The target is a DUF6252 family protein from Hymenobacter. Its binding site spans several strands and their neighbouring loops, and the binder is a 117-residue nanobody.

Target sequence: MALRKISGWLLSASLLLGACEKEDPVSLLPDSTQTGQNTGGFLLDGTAYPATGWTGSFLGMAGTIPPLEGGYDVSALAPLPGWQVRPEYSLSLNSARGKKQVTVTLYLRKPQVGEFLLNQDTGLPPLAPDSTVVDHATVYISEDSSSELYQTSSRHTGRIVLTVSYPDAAVSAGTFEFTAASTTNPSKTVTVSAGRFDRKQ

Starting nanobody: QVQLQESGGGLVQPGGSLRLSCAASGSISNAVYMGWYRQAPGKQREPVAISDVSGRTDYAEPVKGRFTISRDNAQNKVYLQMNSLKPEDTAVYYCWLRGPTGPLLSWGQGTQVTVSS

Predicted complex (target, then binder):
Amino acid sequence: MALRKISGWLLSASLLLGACEKEDPVSLLPDSTQTGQNTGGFLLDGTAYPATGWTGSFLGMAGTIPPLEGGYDVSALAPLPGWQVRPEYSLSLNSARGKKQVTVTLYLRKPQVGEFLLNQDTGLPPLAPDSTVVDHATVYISEDSSSELYQTSSRHTGRIVLTVSYPDAAVSAGTFEFTAASTTNPSKTVTVSAGRFDRKQ
Amino acid sequence: QVQLQESGGGLVQPGGSLRLSCAASGSISNAVYMGWYRQAPGKQREPVAISDVSGRTDYAEPVKGRFTISRDNAQNKVYLQMNSLKPEDTAVYYCWLRGPTGPLLSWGQGTQVTVSS
Repeated sequence: MALRKISGWLLSASLLLGACEKEDPVSLLPDSTQTGQNTGGFLLDGTAYPATGWTGSFLGMAGTIPPLEGGYDVSALAPLPGWQVRPEYSLSLNSARGKKQVTVTLYLRKPQVGEFLLNQDTGLPPLAPDSTVVDHATVYISEDSSSELYQTSSRHTGRIVLTVSYPDAAVSAGTFEFTAASTTNPSKTVTVSAGRFDRKQ
Repeated sequence: QVQLQESGGGLVQPGGSLRLSCAASGSISNAVYMGWYRQAPGKQREPVAISDVSGRTDYAEPVKGRFTISRDNAQNKVYLQMNSLKPEDTAVYYCWLRGPTGPLLSWGQGTQVTVSS
């Protein structure tokens, strides 16, 4: 009796299920623009992290972390002696989902238009010899009282593509994708995909 | 701004040991990088030791095997254990911390280490 009505309603439910399909996570990211809009984002293990910045406490200080930081101005790296040759470009994308904060940082030795393979091991930044400053990326994840650093390497690789690079105007845009491994537990990995940024300093 | 204060320096004979401490005014649990520099009279500031949040460490060649960097998040302190000290280690030692984003770098005021017979 109810099953016979359910057969008719199952056809209606099929139409309703079509209307309830899940949203494409890439659609939650900003468009890949190239005009200095200061937008960006990525998928982390398939979950969308648009660059939103956040407000909160860091090292005992309240403050605002912007959506995008850096680019051609690598002066924040200058107090780290030990780098005889530092990267000419370092961009961070800062995103939060609730209490989970994710920063993706891109390091380019020479930021010209083109493709950059992220396939080399890197040392710690302040003491790395100048010949080990390589194109690479990191993911810093902080949630509650725990945090973890992931990085690209010869075993966990990817690429950055710069589509626009105007150092004089401080405008850059591009895309990225990579796998990175935890520096404390190399069997633990994350995948960054559909990465994009449009930066004006 | 996190404030850093170094201590534990002093006069020590060659072959001796010192433990430098760096007290932070706030939590250091989110410091991605931490390290020590030194500056000897008439010389440029040079790196000594670095650690990252994962516990990877590296050392300048003159101090490898003799110095050890560590941290205590519960006490908000960073340490430099210095063993087998040499006269060449005579310098002012500075600690520093950096967060996950680029501009959050803090420096201490330094502590004097003098290695002399």

Every structure and binding outcome here is computed, not measured. Numbering runs sequentially along each chain, without an antibody scheme. Edited residues belong to the binder, and the residues they touch belong to the target.

## Round 1: positions 53 and 102

Val53 packs against Leu149, while Gly102 grazes Ala76. What does Val53Ala + Gly102Ser do to the starting design?

Prediction: Computed binding goes down, and no reliable pose emerges. Alanine may cover Leu149 less well, though serine could also be responsible. The starting design remains the current lead.

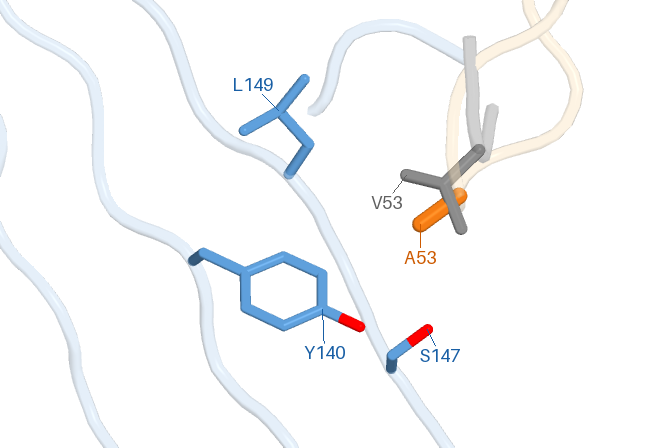
Val53Ala near target Tyr140, Ser147 and Leu149, with the old side chain gray, the new one orange and target residues blue. Only one of the repeated predictions is pictured each time, with dashes for its possible hydrogen bonds; only those that persist from model to model count as bonds in the text.

## Round 2: positions 30 and 105

Asn30 rests on Phe58, and Leu105 has no steady partner. How does Asn30Ser + Leu105Asp fare?

Prediction: The modelled interaction gets weaker. Ser30 hydrogen-bonds to Tyr140 through its backbone, and Asp105 brushes Leu77. Losing the Phe58 packing, or placing a charge beside leucine, may explain the decline.

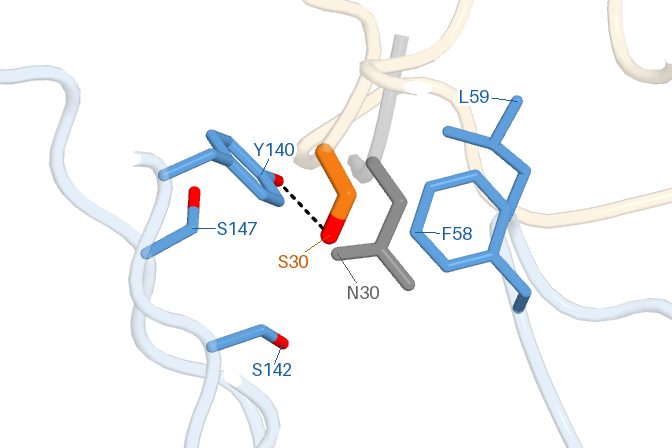
Asn30Ser near target Phe58, Leu59 and Tyr140.

## Round 3: positions 29 and 54

Ser29 skims Ser147. Ser54 hydrogen-bonds to Thr183 and packs against it and Thr184. What follows from Ser29Asn + Ser54Thr?

Prediction: This is a poorer predicted binder. Thr54 keeps serine's contacts, Asn29 finds no steady partner, and new contacts appear elsewhere, leaving no clear explanation.

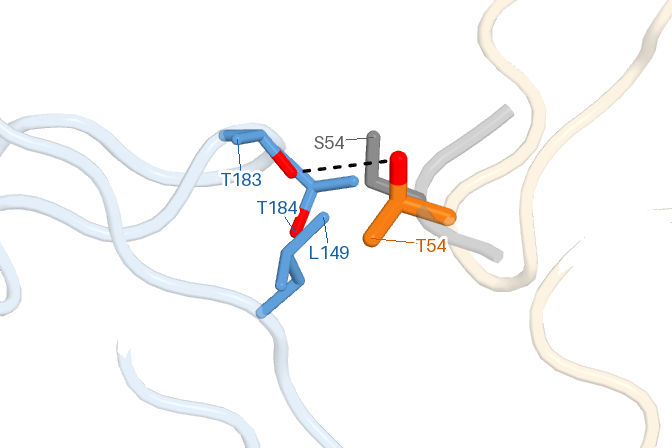
Ser54Thr near target Leu149, Thr183 and Thr184.

## Round 4: positions 33 and 59

Tyr33 lies against Pro125, and Tyr59 only brushes Leu127. What happens with Tyr33Met + Tyr59Ser?

Prediction: The modelled interface deteriorates sharply, with no dependable pose. Aromatic rings pack well on proline, so losing Tyr33 is a plausible cause, although both tyrosines go together.

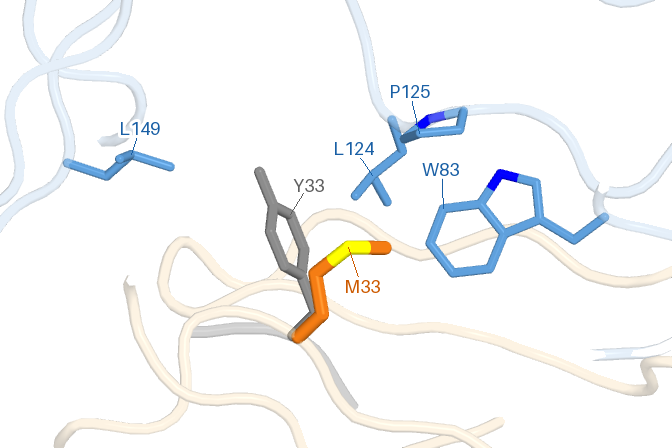
Tyr33Met near target Leu124, Pro125 and Leu149.

## Round 5: positions 26 and 50

Gly26 grazes Leu59, while Ile50 nestles against Leu124, Pro126 and Leu127. What is the effect of Gly26Tyr + Ile50Phe?

Prediction: The pair is predicted to be deleterious, and the pose becomes uncertain. Either ring might crowd a spot suited to the original residue.

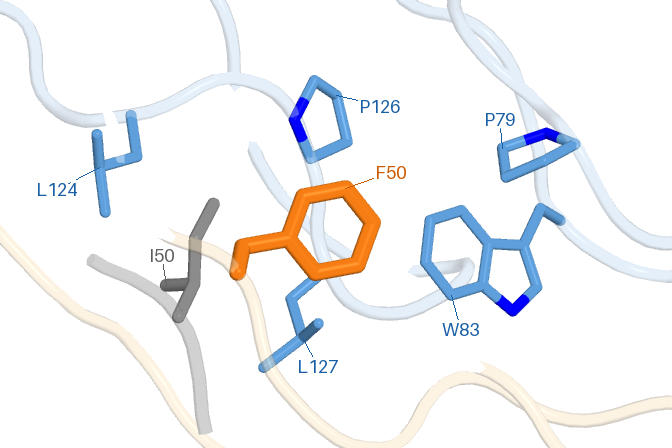
Ile50Phe near target Leu124, Pro126 and Leu127.

## Round 6: positions 53 and 102

Val53 still sits on Leu149, with Gly102 just reaching Ala76. How does Val53Ile + Gly102Pro compare?

Prediction: Computed binding goes up, making this the current lead. Ile53 packs against Ser147 and Leu149, and Pro102 against Ala76 and Leu77. The pose shifts, bringing binder Gln3, Leu4 and Ser25 onto target Leu59. Added nonpolar contact or a stiffer CDR3 loop may help.

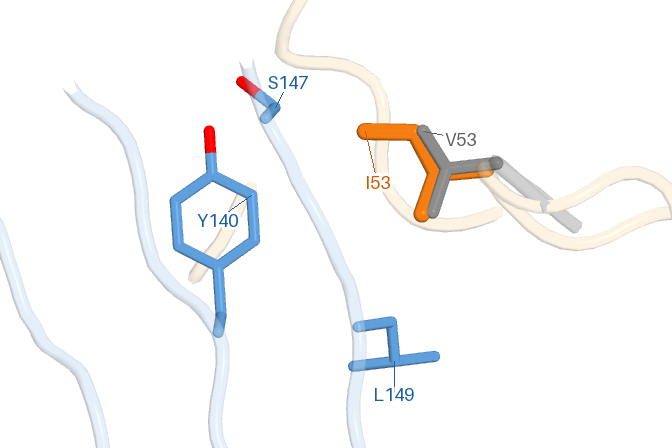
Val53Ile near target Tyr140, Ser147 and Leu149.

## Round 7: positions 33 and 53

Tyr33 now lightly touches Tyr107, Leu124 and Leu149, while Ile53 meets Ser147 and Leu149. Where does Tyr33Ile + Ile53Val lead?

Prediction: The modelled interaction gets much weaker, without a trustworthy pose. Valine was compatible with the starting pose, so suspicion falls mainly on losing the Tyr33 ring.

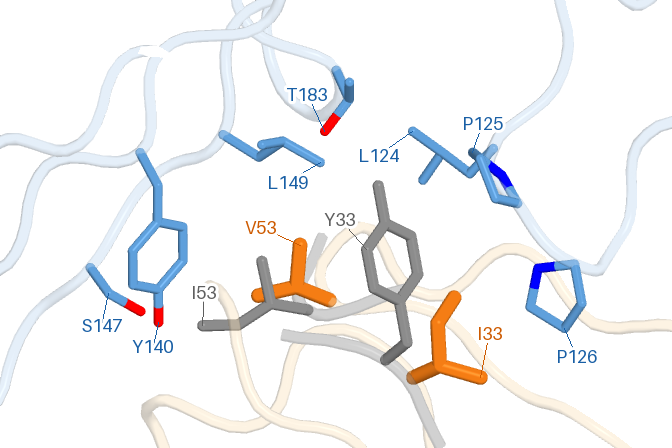
Tyr33Ile + Ile53Val near target Leu124, Pro125, Tyr140 and Leu149.

## Round 8: positions 53 and 54

Ile53 contacts Ser147 and Leu149. Ser54 sits against Thr183 and Thr184, hydrogen-bonding to the former. What comes of Ile53Val + Ser54Asn?

Prediction: The modelled interface improves, and both edits enter the current lead. Val53 packs on Tyr140 and Leu149. Asn54 hydrogen-bonds to Ser182, Thr183 and the Leu149 backbone, and binder Asp52 also bonds to Thr183. Asparagine's amide can both donate and accept hydrogen bonds, which probably suits this polar patch.

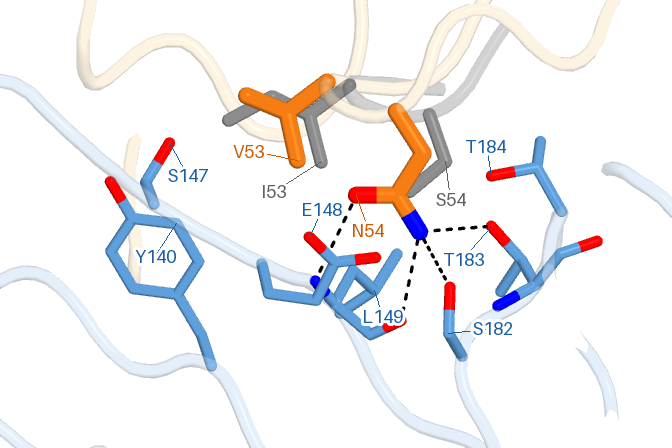
Ile53Val + Ser54Asn near target Tyr140, Leu149, Ser182 and Thr183.

## Round 9: positions 50 and 52

Ile50 packs against Leu124 and Leu127. Asp52 touches Leu124 and Leu149 and hydrogen-bonds to Thr183. What does Ile50Gln + Asp52Tyr bring?

Prediction: Computed binding goes down steeply, and no pose is convincing. Glutamine puts a polar group among leucines, while tyrosine may be too large for aspartate's place.

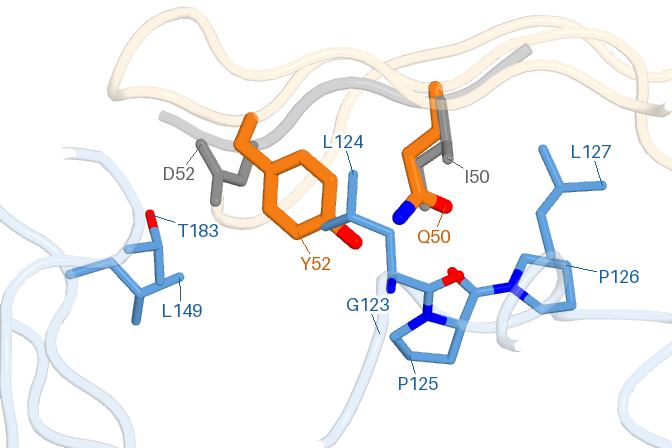
Ile50Gln + Asp52Tyr laid onto the earlier pose, near target Leu124, Leu127 and Thr183.

## Round 10: positions 33 and 56

Tyr33 rests on Leu124 and Leu149, and Arg56 on Leu124 and Thr183. How does the design respond to Tyr33Lys + Arg56His?

Prediction: It is a far poorer predicted binder, with no reliable placement. Lysine brings charge to a greasy surface, and histidine lacks arginine's reach. Either could matter.

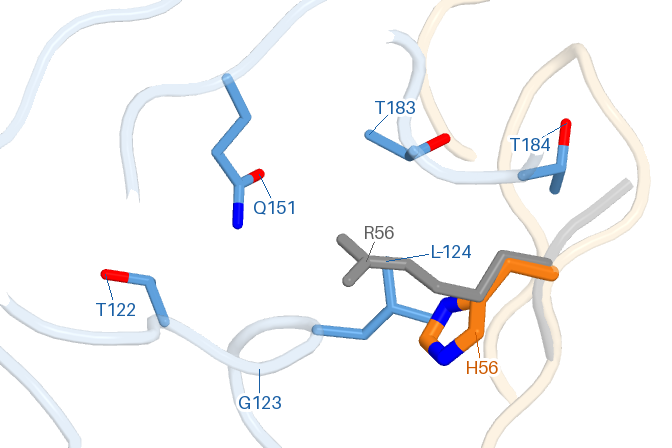
Arg56His laid onto the earlier pose, near target Leu124, Gln151 and Thr183.

## Round 11: positions 52 and 105

Asp52 bonds to Thr183 beside Leu124 and Leu149, while Leu105 now leans on Pro79. What about Asp52Tyr + Leu105Ile?

Prediction: The pair is predicted to be strongly deleterious, leaving the pose unresolved. Sharing Asp52Tyr with round 9 suggests that position 52 favors a compact hydrogen-bonding residue, though neither round isolates it.

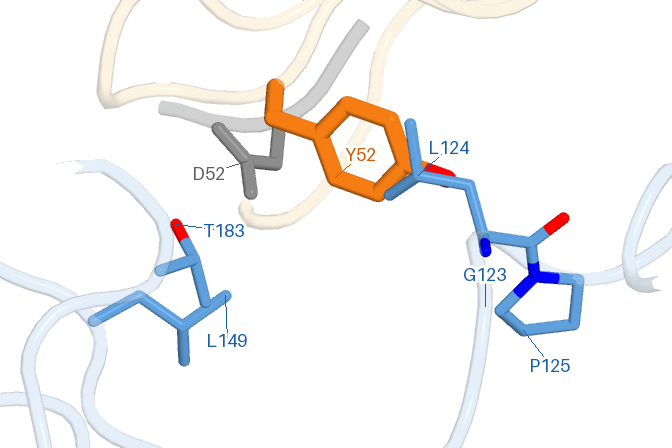
Asp52Tyr laid onto the earlier pose, near target Leu124, Leu149 and Thr183.

## Round 12: positions 31 and 102

Ala31 skims Phe58, and Pro102 packs against Leu77. What changes with Ala31Tyr + Pro102Ile?

Prediction: The modelled interaction gets weaker. Tyr31 reaches Leu59, but binder Gln3 and Leu4 lose it, and Ile102 merely grazes Glu69. Tyrosine may displace the framework, or the loop may miss proline's rigidity.

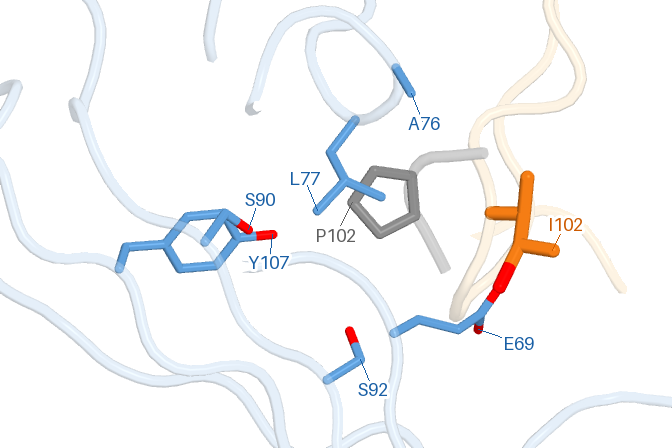
Pro102Ile near target Glu69, Ala76 and Leu77.

## Round 13: positions 32 and 103

Val32 sits against Tyr140 and Leu149, and Pro103 against Glu69 and Ala76. How does Val32Ile + Pro103Tyr perform?

Prediction: This is a better predicted binder and becomes the current lead. Ile32 keeps valine's partners. Tyr103 extends the packing to Gly70, Ser90 and Ser92, hydrogen-bonding to Ser90 and the backbones of Ser90 and Leu91. A ring tipped with a hydroxyl seems well matched to these small, mostly polar residues, though Ile32 may contribute.

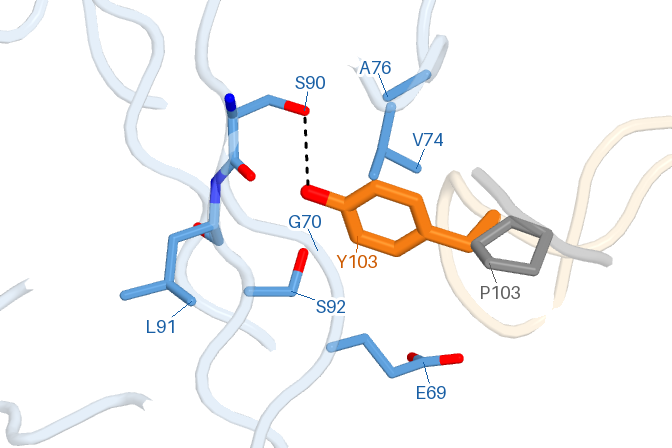
Pro103Tyr near target Glu69, Ala76, Ser90, Leu91 and Ser92.

## Round 14: positions 54 and 106

Asn54 hydrogen-bonds to Ser182, Thr183 and the Leu149 backbone, while Ser106 brushes Phe58 and Leu59. What results from Asn54Tyr + Ser106Thr?

Prediction: The modelled interface deteriorates markedly. Thr106 packs on Leu59. Tyr54 keeps the backbone bond but loses those to Ser182 and Thr183, and binder Asp52 also lets go of Thr183. The ring probably disrupts this polar network.

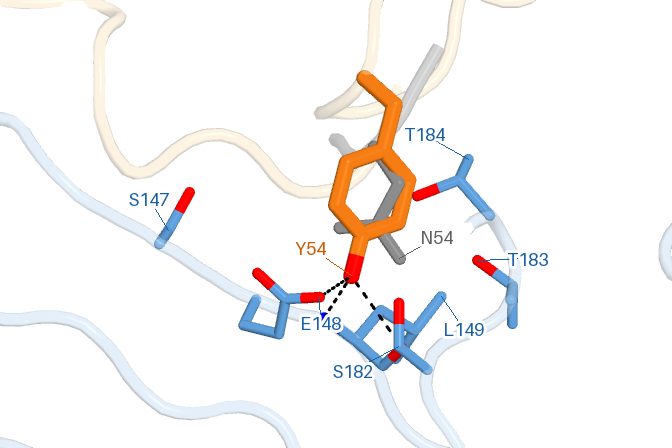
Asn54Tyr near target Leu149, Ser182, Thr183 and Thr184.

## Round 15: positions 26 and 97

Gly26 lightly touches Leu59 and Gly60, and Leu97 packs against Leu59. What does Gly26Ser + Leu97Pro do?

Prediction: Computed binding goes down sharply. Neither new residue holds a steady contact, and the pose shifts. Binder Leu4 and Ser25 leave Leu59, and binder Pro100 leaves Phe58. Proline may distort the base of CDR3, or position 26 may need glycine's flexibility.

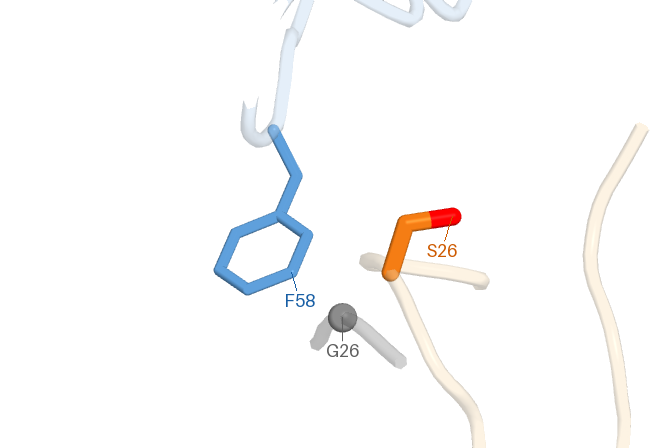
Gly26Ser near target Phe58, with the old binder laid onto the new pose.

## What the predictions favor

The best design comes from round 13 and carries Val32Ile + Ser54Asn + Gly102Pro + Pro103Tyr. It is a far better predicted binder than the start, with a confidently modelled interface.

Final nanobody: QVQLQESGGGLVQPGGSLRLSCAASGSISNAIYMGWYRQAPGKQREPVAISDVNGRTDYAEPVKGRFTISRDNAQNKVYLQMNSLKPEDTAVYYCWLRGPTPYLLSWGQGTQVTVSS

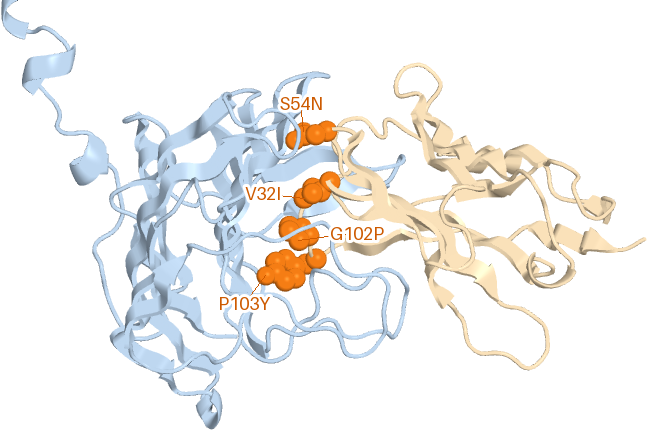
The final complex, with the target pale blue, the binder pale orange and side chains that differ from the start as orange spheres.

The predictions favor nonpolar cover on the target's hydrophobic patches. Binder Tyr33 and Ile50 meet the loop from Leu124 to Leu127, branched side chains at 32 and 53 cover Tyr140 and Leu149, and binder Leu4 and Leu97 hold Leu59.

Polar patches appear to want well-fitted hydrogen-bonding groups: binder Asp52 and Asn54 around Thr183, Arg56 reaching Gln151, and Tyr103 at Ser90, next to a rigid Pro102.

Because edits come in pairs, individual assignments remain inferences. Still, the predictions argue against replacing binder Tyr33 or Gly26, putting bulky rings at 52 or 54, making position 50 polar or aromatic, and placing proline at 97.